The target was an AraC family transcriptional regulator from Bizionia.

Target sequence: MNMLHNIAQGLEHSEQIVLKNLFNSESSNLTAVSLKREVILPKRIASTKTKILVVKGEIDFNMEGQSFRLAMFDTYNVPLEQAYCIQAYNDAVFLVLAEH

Starting antibody Fv, with VH and VL each numbered sequentially: VH: EVQLVESGGGLVQPGGSLRLSCAASGFTDDNYITHWVRQAPGKGLEWVASILSFPGKTSYADSVKGRFTISADTSKNTAYLQMNSLRAEDTAVYYCARVPIYSSEAYSLNYLAYWGQGTLVTVSS VL: DIQMTQSPSSLSASVGDRVTITCRASQSISSYLAWYQQKPGSAPSLLIYSASSLQSGVPSRFSGSRSGTDFTLTISSLQPEDFATYYCQQYYDSRSLTFGQGTKVEIK

In silico complex, binder last:
């Protein structure tokens, strides 16, 4: 069973947010995040190299002074040491790859 | 105990300006959504503007776009509504309101659980 | 913009009556619908969120329901403190919140 399908099913069952670790090693981890429409993943700061990949729906990536839309299959390298938050535009799933 | 208090209302001539404040207390969140909703005398409720305090993302009703500016100062737990080029039809009680936040991992949808008591703005010659 | 059409605009009722107020959305809004009560001289207060969920502290005589784009607020047995104006509000579009026109519930 693909864990990504299980996370997408969580959206269908009206869960507001689901976080699942898909992979973890000495050097990196991969986390899947699902957000219901309009749900906000709270403000956070990337302290290590971090990349986002959208796999379903659309999200707004919000930083101080700028905001932009990421659509399905877009990738984005998160700026280090800057606060950001993410809001789902519609029901969305994205992957977060982070270095240690 | 959570509380929202509006201030800055008053009498102003058409074309004038006012700045409304919404001071919040008893809230522990470091990021929140504040809304302004107005009610003309004897009329219904009309949403005016919203701000997500970080990153300062705003939305406006068409009736006020270009004339009103919403802002937030998170260090003071206060939101502001700068109202310029005021018209008679802007006469109303202005309420601020907030969305409830129950999860450290996510913020809830935009229904208005907490309201202030309102401040009256009168625009007349 | 999503229009919310509320009916009736006013009604007269007696204590103990069952009261029903309806609100229709101009498009699908899922269950992103709230109901507010407003008494004269006071700010609105939240009664119902998510179409049918009772806000904490709201008496159980209040209920909400959804059928497609039609939403209903019901007061099963009207009390003296329930004479007020009631508003529906959609929050499906977070960039353009809209309210119904209101329903005034008056003493018969």
């Amino acid at each position: 069973m693909n864990m990504l399908h299980n996370i997408a099913q969580g959206l269908e069952h009206s869960e507001q947010i689901v976080l699942k670790n898909l992979f973890n090693s000495e050097s990196s981890n991969l986390t899947a995040v699902s957000l219901k429409r309009e749900v906000i993943l709270p403000k956070r700061i990337a302290s290590t190299k971090t990349k986002i990949l959208v796999v379903k729906g659309e999200i707004d990536f919000n930083m101080e002074g700028q905001s932009f839309r990421l659509a399905m299959f877009d990738t984005y390298n998160v700026p280090l040491e800057q606060a950001y938050c993410i809001q789902a535009y519609n029901d969305a799933v994205f992957l977060v790859l982070a270095e240690h | 105990e959570v509380q929202l208090v509006e201030s800055g209302g008053g009498l102003v001539q058409p074309g004038g300006s006012l700045r409304l404040s919404c001071a919040a207390s008893g809230f522990t969140d470091d990021n929140y959504i504040t809304h302004w909703v107005r009610q003309a005398p004897g009329k219904g409720l009309e949403w005016v503007a919203s701000i997500l305090s970080f990153p300062g993302k705003t939305s406006y009703a068409d009736s006020v776009k270009g004339r009103f500016t919403i802002s937030a100062d998170t260090s003071k737990n206060t939101a502001y509504l700068q109202m310029n080029s005021l018209r008679a039809e802007d006469t109303a009680v202005y309420y601020c309101a907030r969305v409830p936040i129950y999860s450290s991992e996510a913020y809830s949808l935009n229904y208005l659980a907490y309201w202030g008591q309102g401040t009256l703005v009168t625009v007349s010659s | 913009d999503i229009q919310m059409t509320q009916s009736p605009s006013s009604l007269s009722a007696s204590v103990g009556d069952r009261v029903t107020i309806t609100c229709r959305a101009s498009q699908s809004i899922s269950s992103y619908l709230a109901w507010y009560q407003q008494k004269p001289g006071s700010a609105p207060s939240l009664l119902i969120y998510s179409a049918s969920s009772l806000q904490s502290g709201v008496p159980s005589r209040f209920s909400g329901s959804r059928s497609g784009t039609d939403f209903t607020l019901t007061i099963s047995s009207l009390q003296p403190e329930d004479f007020a104006t009631y508003y529906c509000q959609q929050y499906y579009d977070s960039r353009s919140l809209t309210f119904g026109q209101g329903t005034k519930v008056e003493i018969k």

All structures and binding outcomes here are computational predictions, and none has been measured.

## Step 1: VH N31→T

VH N31, in CDR-H1, only grazed target C85. The threonine variant scored above the starting design and became the parent. VH T31 lay against target P42 and hydrogen-bonded to the backbone of target K43, suggesting that a compact residue with both a methyl and a hydroxyl suited this spot. Elsewhere, VH L109 reached target E38, while VH F54 lost target E64.

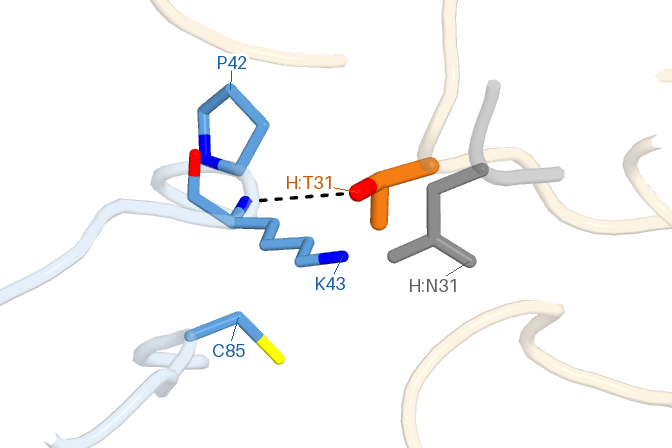
VH N31→T, with the old side chain in gray, the new one in orange, and target P42, K43 and C85 in blue. Dashes in these pictures mark polar contacts in a single prediction; the text counts only contacts that most of the models share.

## Step 2: VH F54→T / VL Y92→E / VL S94→R

VH F54, in CDR-H2, sat among target K43, A83, Y84 and C85. In CDR-L3, VL Y92 held target R37 through packing and a backbone hydrogen bond, and VL S94 touched and hydrogen-bonded to target E38. The combination came out far behind in the prediction and was dropped. No reliable binding arrangement emerged. Losing two aromatic surfaces was a plausible cause, but the effects could not be separated.

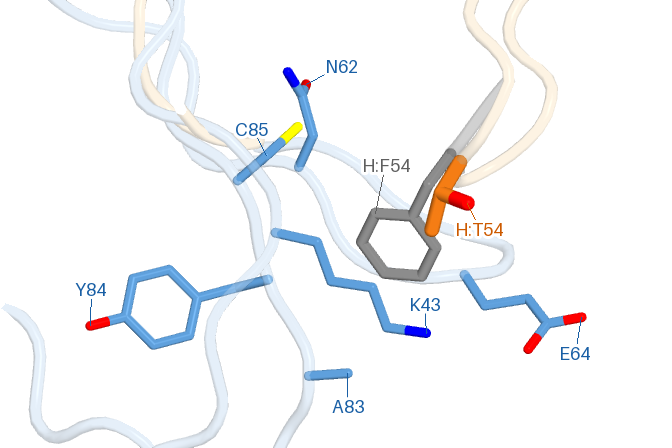
VH F54→T laid onto the parent's pose, with target K43, N62, E64, A83, Y84 and C85.

## Step 3: VH I33→Y / VL Y92→F / VL S94→D

VH I33, in CDR-H1, rested on target I40, while VL Y92 and S94 engaged target R37 and E38. This variant scored far below the parent and was discarded. Its placement on the target was too uncertain to read contacts from. Aspartate may have repelled target E38, or the bulkier tyrosine may have crowded target I40.

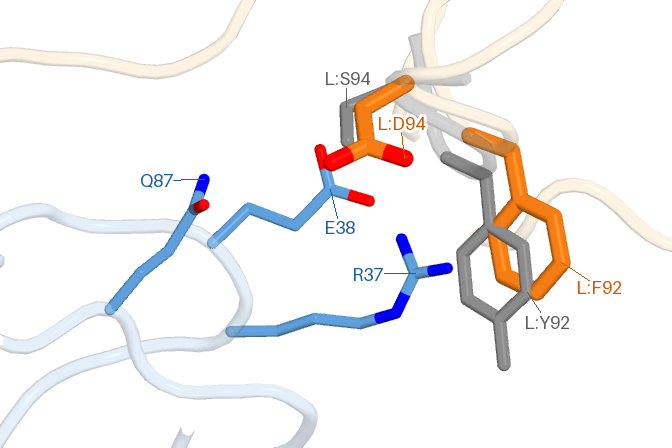
VL Y92→F / VL S94→D beside target R37, E38 and Q87.

## Step 4: VH A106→D

VH A106, in CDR-H3, made a nonpolar contact with target I17. The substitution was predicted to be damaging and was not kept. Aspartate found no stable partner, and VH Y107 lost its backbone hydrogen bond with target I40. In this parent, those losses apparently outweighed new packing of VH F54 on target E64 and VH I101 on target P42.

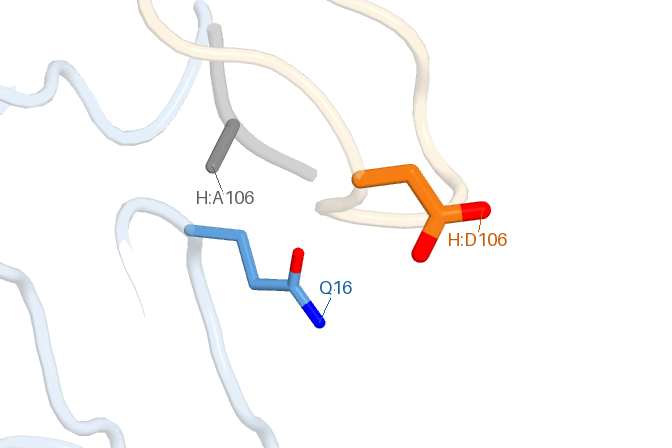
VH A106→D near target Q16, with the parent laid onto the new pose.

## Step 5: VH I33→L / VH F54→H / VH L109→T

VH I33 touched target I40, VH F54 covered the patch around target Y84, and VH L109 in CDR-H3 lay along target E38 and V39. Together the substitutions were predicted to be severely damaging, so the parent stayed. The complex could not be modelled with confidence. Making two hydrophobic contact residues more polar may have contributed.

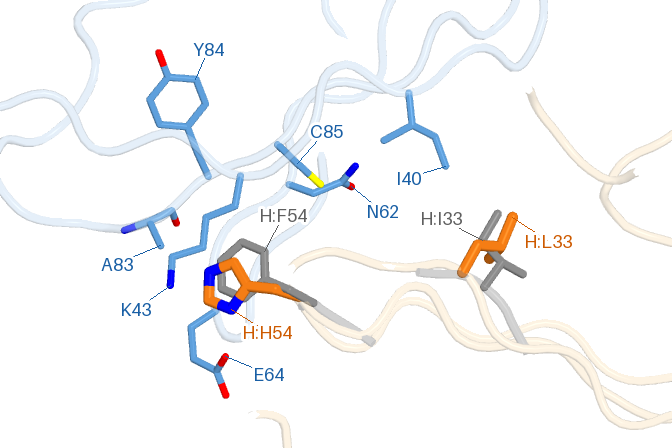
VH I33→L / VH F54→H with target I40, K43, A83, Y84 and C85.

## Step 6: VH F54→Y

This substitution added a hydroxyl to the ring that contacted target K43, A83, Y84 and C85. It scored below the parent and was set aside. Tyrosine hydrogen-bonded to the backbone of target E64 and A83 and packed against E64 instead of C85. VL S94 also lost its packing on target E38. The new bonds may not have repaid the cost of reseating the ring and stripping water from its hydroxyl.

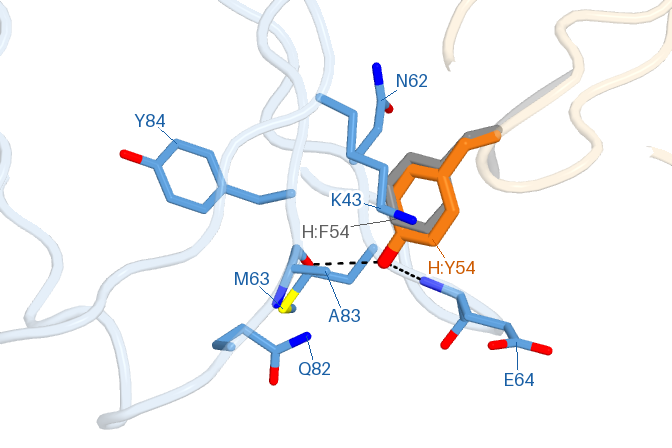
VH F54→Y among target K43, N62, M63, E64, A83 and Y84.

## Step 7: VH P55→A

VH P55, in CDR-H2, leaned on target N62 and M63. Alanine came out ahead in the prediction and joined VH T31 in the parent. It packed only on target N62, but VH L52 now reached target N62 and C85. VL Y32 took over packing on target E38 from VL S94. Removing the proline ring probably let the loop settle more favorably.

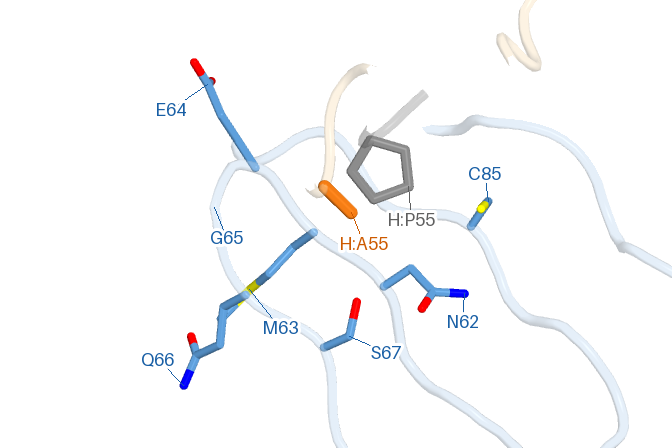
VH P55→A beside target N62 through S67 and C85.

## Step 8: VH S108→P / VL Y91→Q / VL S94→Q

VH S108, in CDR-H3, shared a backbone hydrogen bond with target I40. VL Y91 brushed target E38, to which VL S94 hydrogen-bonded. The variant fell far behind in the prediction and was dropped.

VH P108 merely skimmed target Q16, VL Q91 had no lasting contact, and VL Y32 lost target E38. There were gains too: VL Q94 hydrogen-bonded to target Q87 and the E38 backbone, and VL R95 formed salt bridges with target E38 and D60. Proline has no amide hydrogen and restricts the backbone, so the lost pairing with target I40 was a plausible, though unisolated, cause.

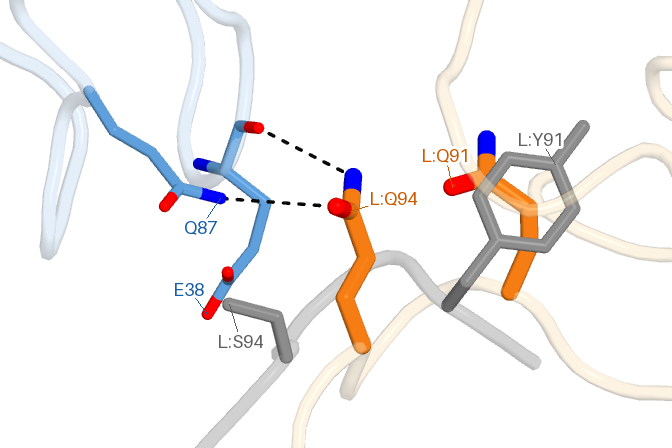
VL Y91→Q / VL S94→Q with target E38 and Q87.

## Step 9: VH D30→E / VH V99→K / VH A106→D

VH D30, in CDR-H1, lay against target K43. In CDR-H3, VH V99 had no consistent target contact, and VH A106 now only brushed target I17, I40, L41 and P42. This set scored above the parent, and all three substitutions were carried forward.

VH E30 added a salt bridge to target K43, probably through its longer reach, while VH K99 still had no steady partner on the target. VH D106 and the backbone of VH Y107 hydrogen-bonded to target Q16. VH Y107 also gained target P42, and VH A55 gained target M63. Since VH A106→D alone had scored below an earlier parent, it either depended on context or was offset by its companions.

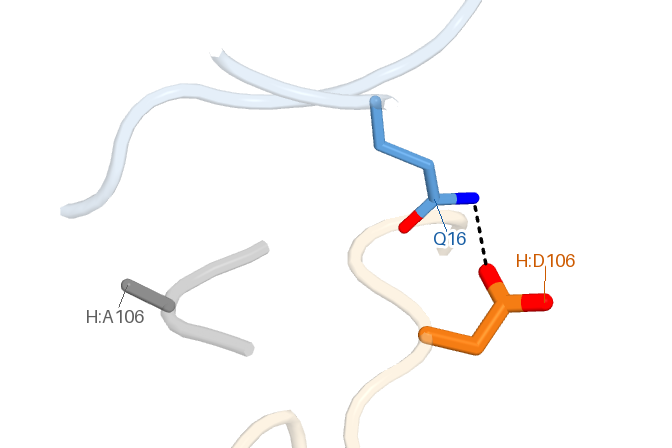
VH A106→D and target Q16, with the parent laid onto the new pose.

## Step 10: VH T31→D

VH T31 now nestled against target I40, P42 and C85 and hydrogen-bonded to the K43 backbone. Aspartate came out behind in the prediction, and threonine stayed. VH D31 took over the salt bridge to target K43 from VH E30 and gave up threonine's contacts, while VH L52 lost target C85. The variant seemed to sacrifice packing simply to relocate a charge pair.

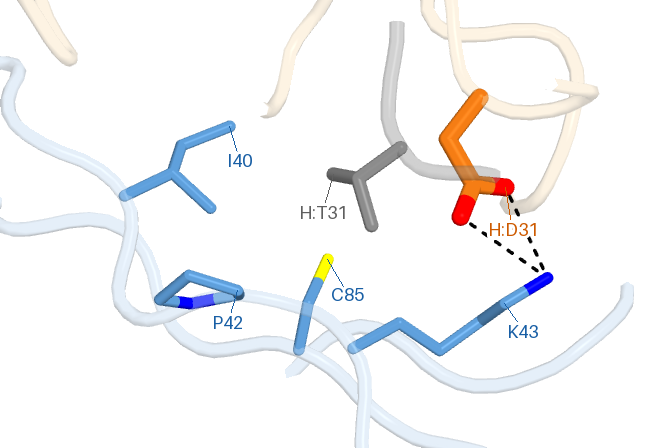
VH T31→D with target I40, P42, K43 and C85.

## Step 11: VH K57→L

VH K57, in CDR-H2, formed a salt bridge with target D60 and touched target S67. Leucine was predicted to be highly damaging and was not adopted. It kept the contact with target S67 but could not pair with D60, which pointed to the charge as lysine's main contribution.

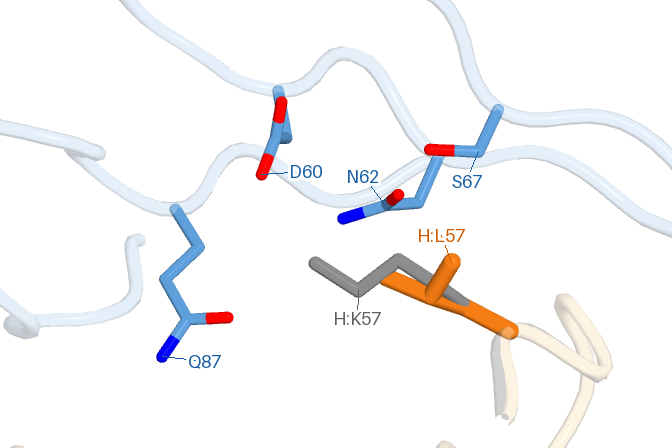
VH K57→L near target D60, N62, S67 and Q87.

## Step 12: VH K57→N

The same lysine, partner of target D60 and S67, was replaced with a neutral polar residue. The variant scored below the parent, which was retained. Asparagine hydrogen-bonded to target N62 and S67, and VH I101 reached target I40. These contacts may explain why the setback was smaller than with leucine, but they apparently could not replace the salt bridge.

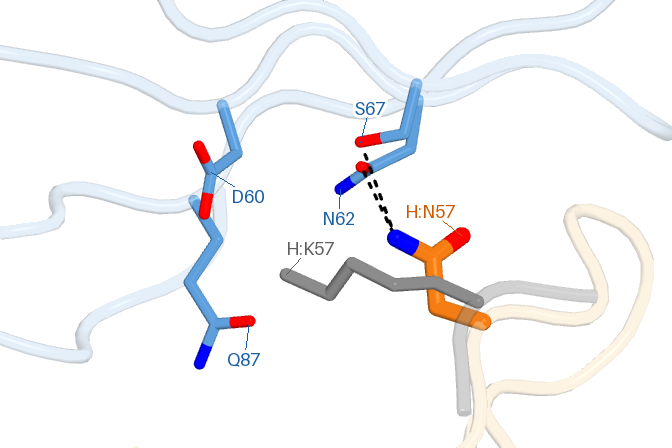
VH K57→N near target D60, N62, S67 and Q87.

## Step 13: VH T31→N

This reversion removed the threonine that contacted target I40, P42, C85 and the K43 backbone. It scored far below the parent and was discarded. Asparagine packed only against target K43, and VH E30, L52 and A55 lost packing on target K43, C85 and M63, respectively. As in step 10, new backbone hydrogen bonds from CDR-H2 to target G65 and Q66 did not compensate. Threonine's branched shape appeared to support its neighbors' contacts as well as its own.

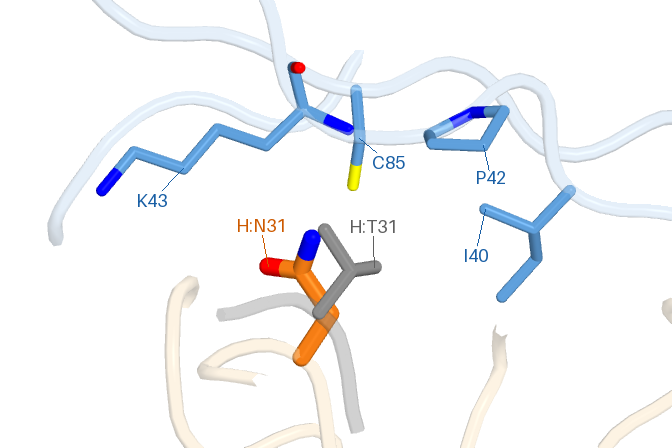
VH T31→N with target I40, P42, K43 and C85.

## Step 14: VH F54→Y

Tyrosine was tried in the newer parent, where VH F54 still met target K43, A83, Y84 and C85. It came out far behind in the prediction, and phenylalanine remained. The ring traded target K43 for M63, and the residue hydrogen-bonded to the target backbone at G65, Y84 and C85. As in step 6, the original ring placement seemed worth more than added hydrogen bonds.

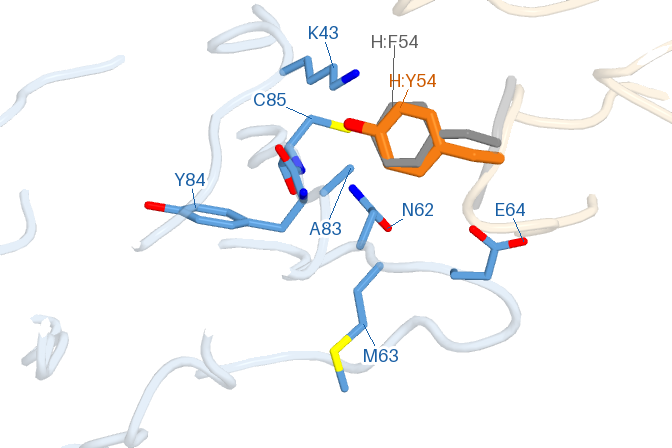
VH F54→Y among target K43, M63, A83, Y84 and C85.

## Step 15: VH L52→I / VH F54→W / VH L109→D

VH L52, in CDR-H2, contacted target N62 and C85, VH F54 occupied the patch around target Y84, and VH L109 rested on target I40. The set was predicted to be strongly damaging and was dropped. Tryptophan kept phenylalanine's partners, but VH I52 and D109 made only glancing contacts. VH A55 lost its packing, VH D106 lost its bond to target Q16, and VL D93 came near the like-charged target E38. Poorer packing probably contributed, although no single substitution could be blamed.

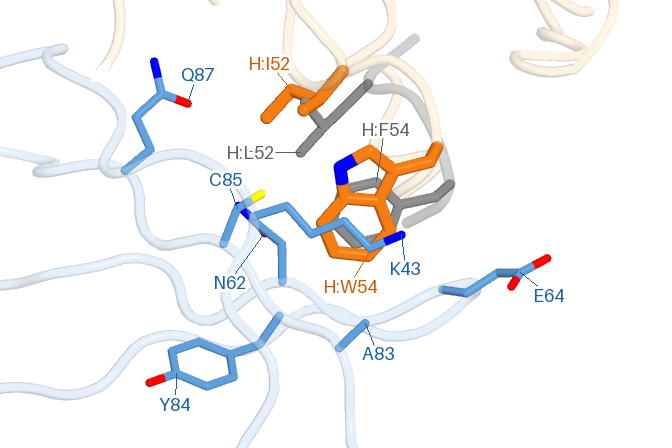
VH L52→I / VH F54→W with target K43, N62, A83, Y84, C85 and Q87.

## The resulting design

The best design was that of step 9, carrying VH D30→E / N31→T / P55→A / V99→K / A106→D with VL unchanged. It scored far above the start, and its predicted interface was moderately confident.

Final sequence: VH: EVQLVESGGGLVQPGGSLRLSCAASGFTDETYITHWVRQAPGKGLEWVASILSFAGKTSYADSVKGRFTISADTSKNTAYLQMNSLRAEDTAVYYCARKPIYSSEDYSLNYLAYWGQGTLVTVSS VL: DIQMTQSPSSLSASVGDRVTITCRASQSISSYLAWYQQKPGSAPSLLIYSASSLQSGVPSRFSGSRSGTDFTLTISSLQPEDFATYYCQQYYDSRSLTFGQGTKVEIK

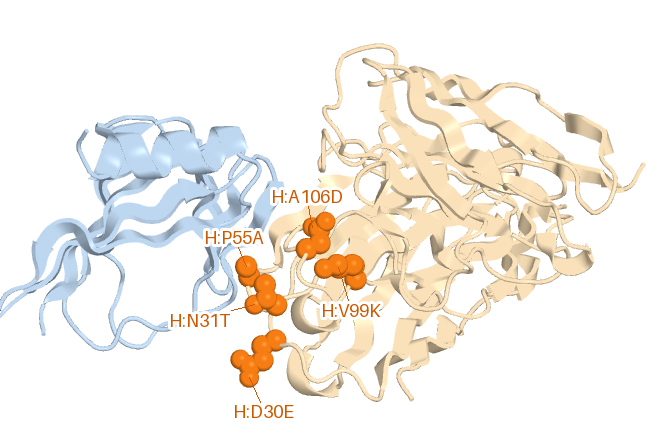
The final complex, with the target in pale blue, the binder in pale orange, and side chains that differ from the start as orange spheres.

## What the predictions favored

Single substitutions gave the clearest preferences. The predictions favored threonine at VH 31 against target P42 and the K43 backbone, phenylalanine at VH 54 on target K43, A83, Y84 and C85, alanine over proline at VH 55, and a positive charge at VH 57 facing target D60.

Other features had support only from combined substitutions and modelled contacts. Glutamate at VH 30 paired with target K43, VH Y107 bonded backbone to backbone with target I40, and hydrophobic VH L109 covered that same residue. Aromatic VL Y32 and Y92 held target R37, and the small hydroxyl side chain of VL S94 met target E38. Aspartate at VH 106 reached target Q16 in the final design but was unfavorable when tried alone earlier.

The predictions argued against tyrosine at VH 54, aspartate or asparagine at VH 31, and neutral residues at VH 57. Less certainly, they disfavored proline at VH 108 and polar residues at VH 109. New hydrogen bonds and salt bridges repeatedly failed to help when they came at the expense of existing packing or backbone pairing.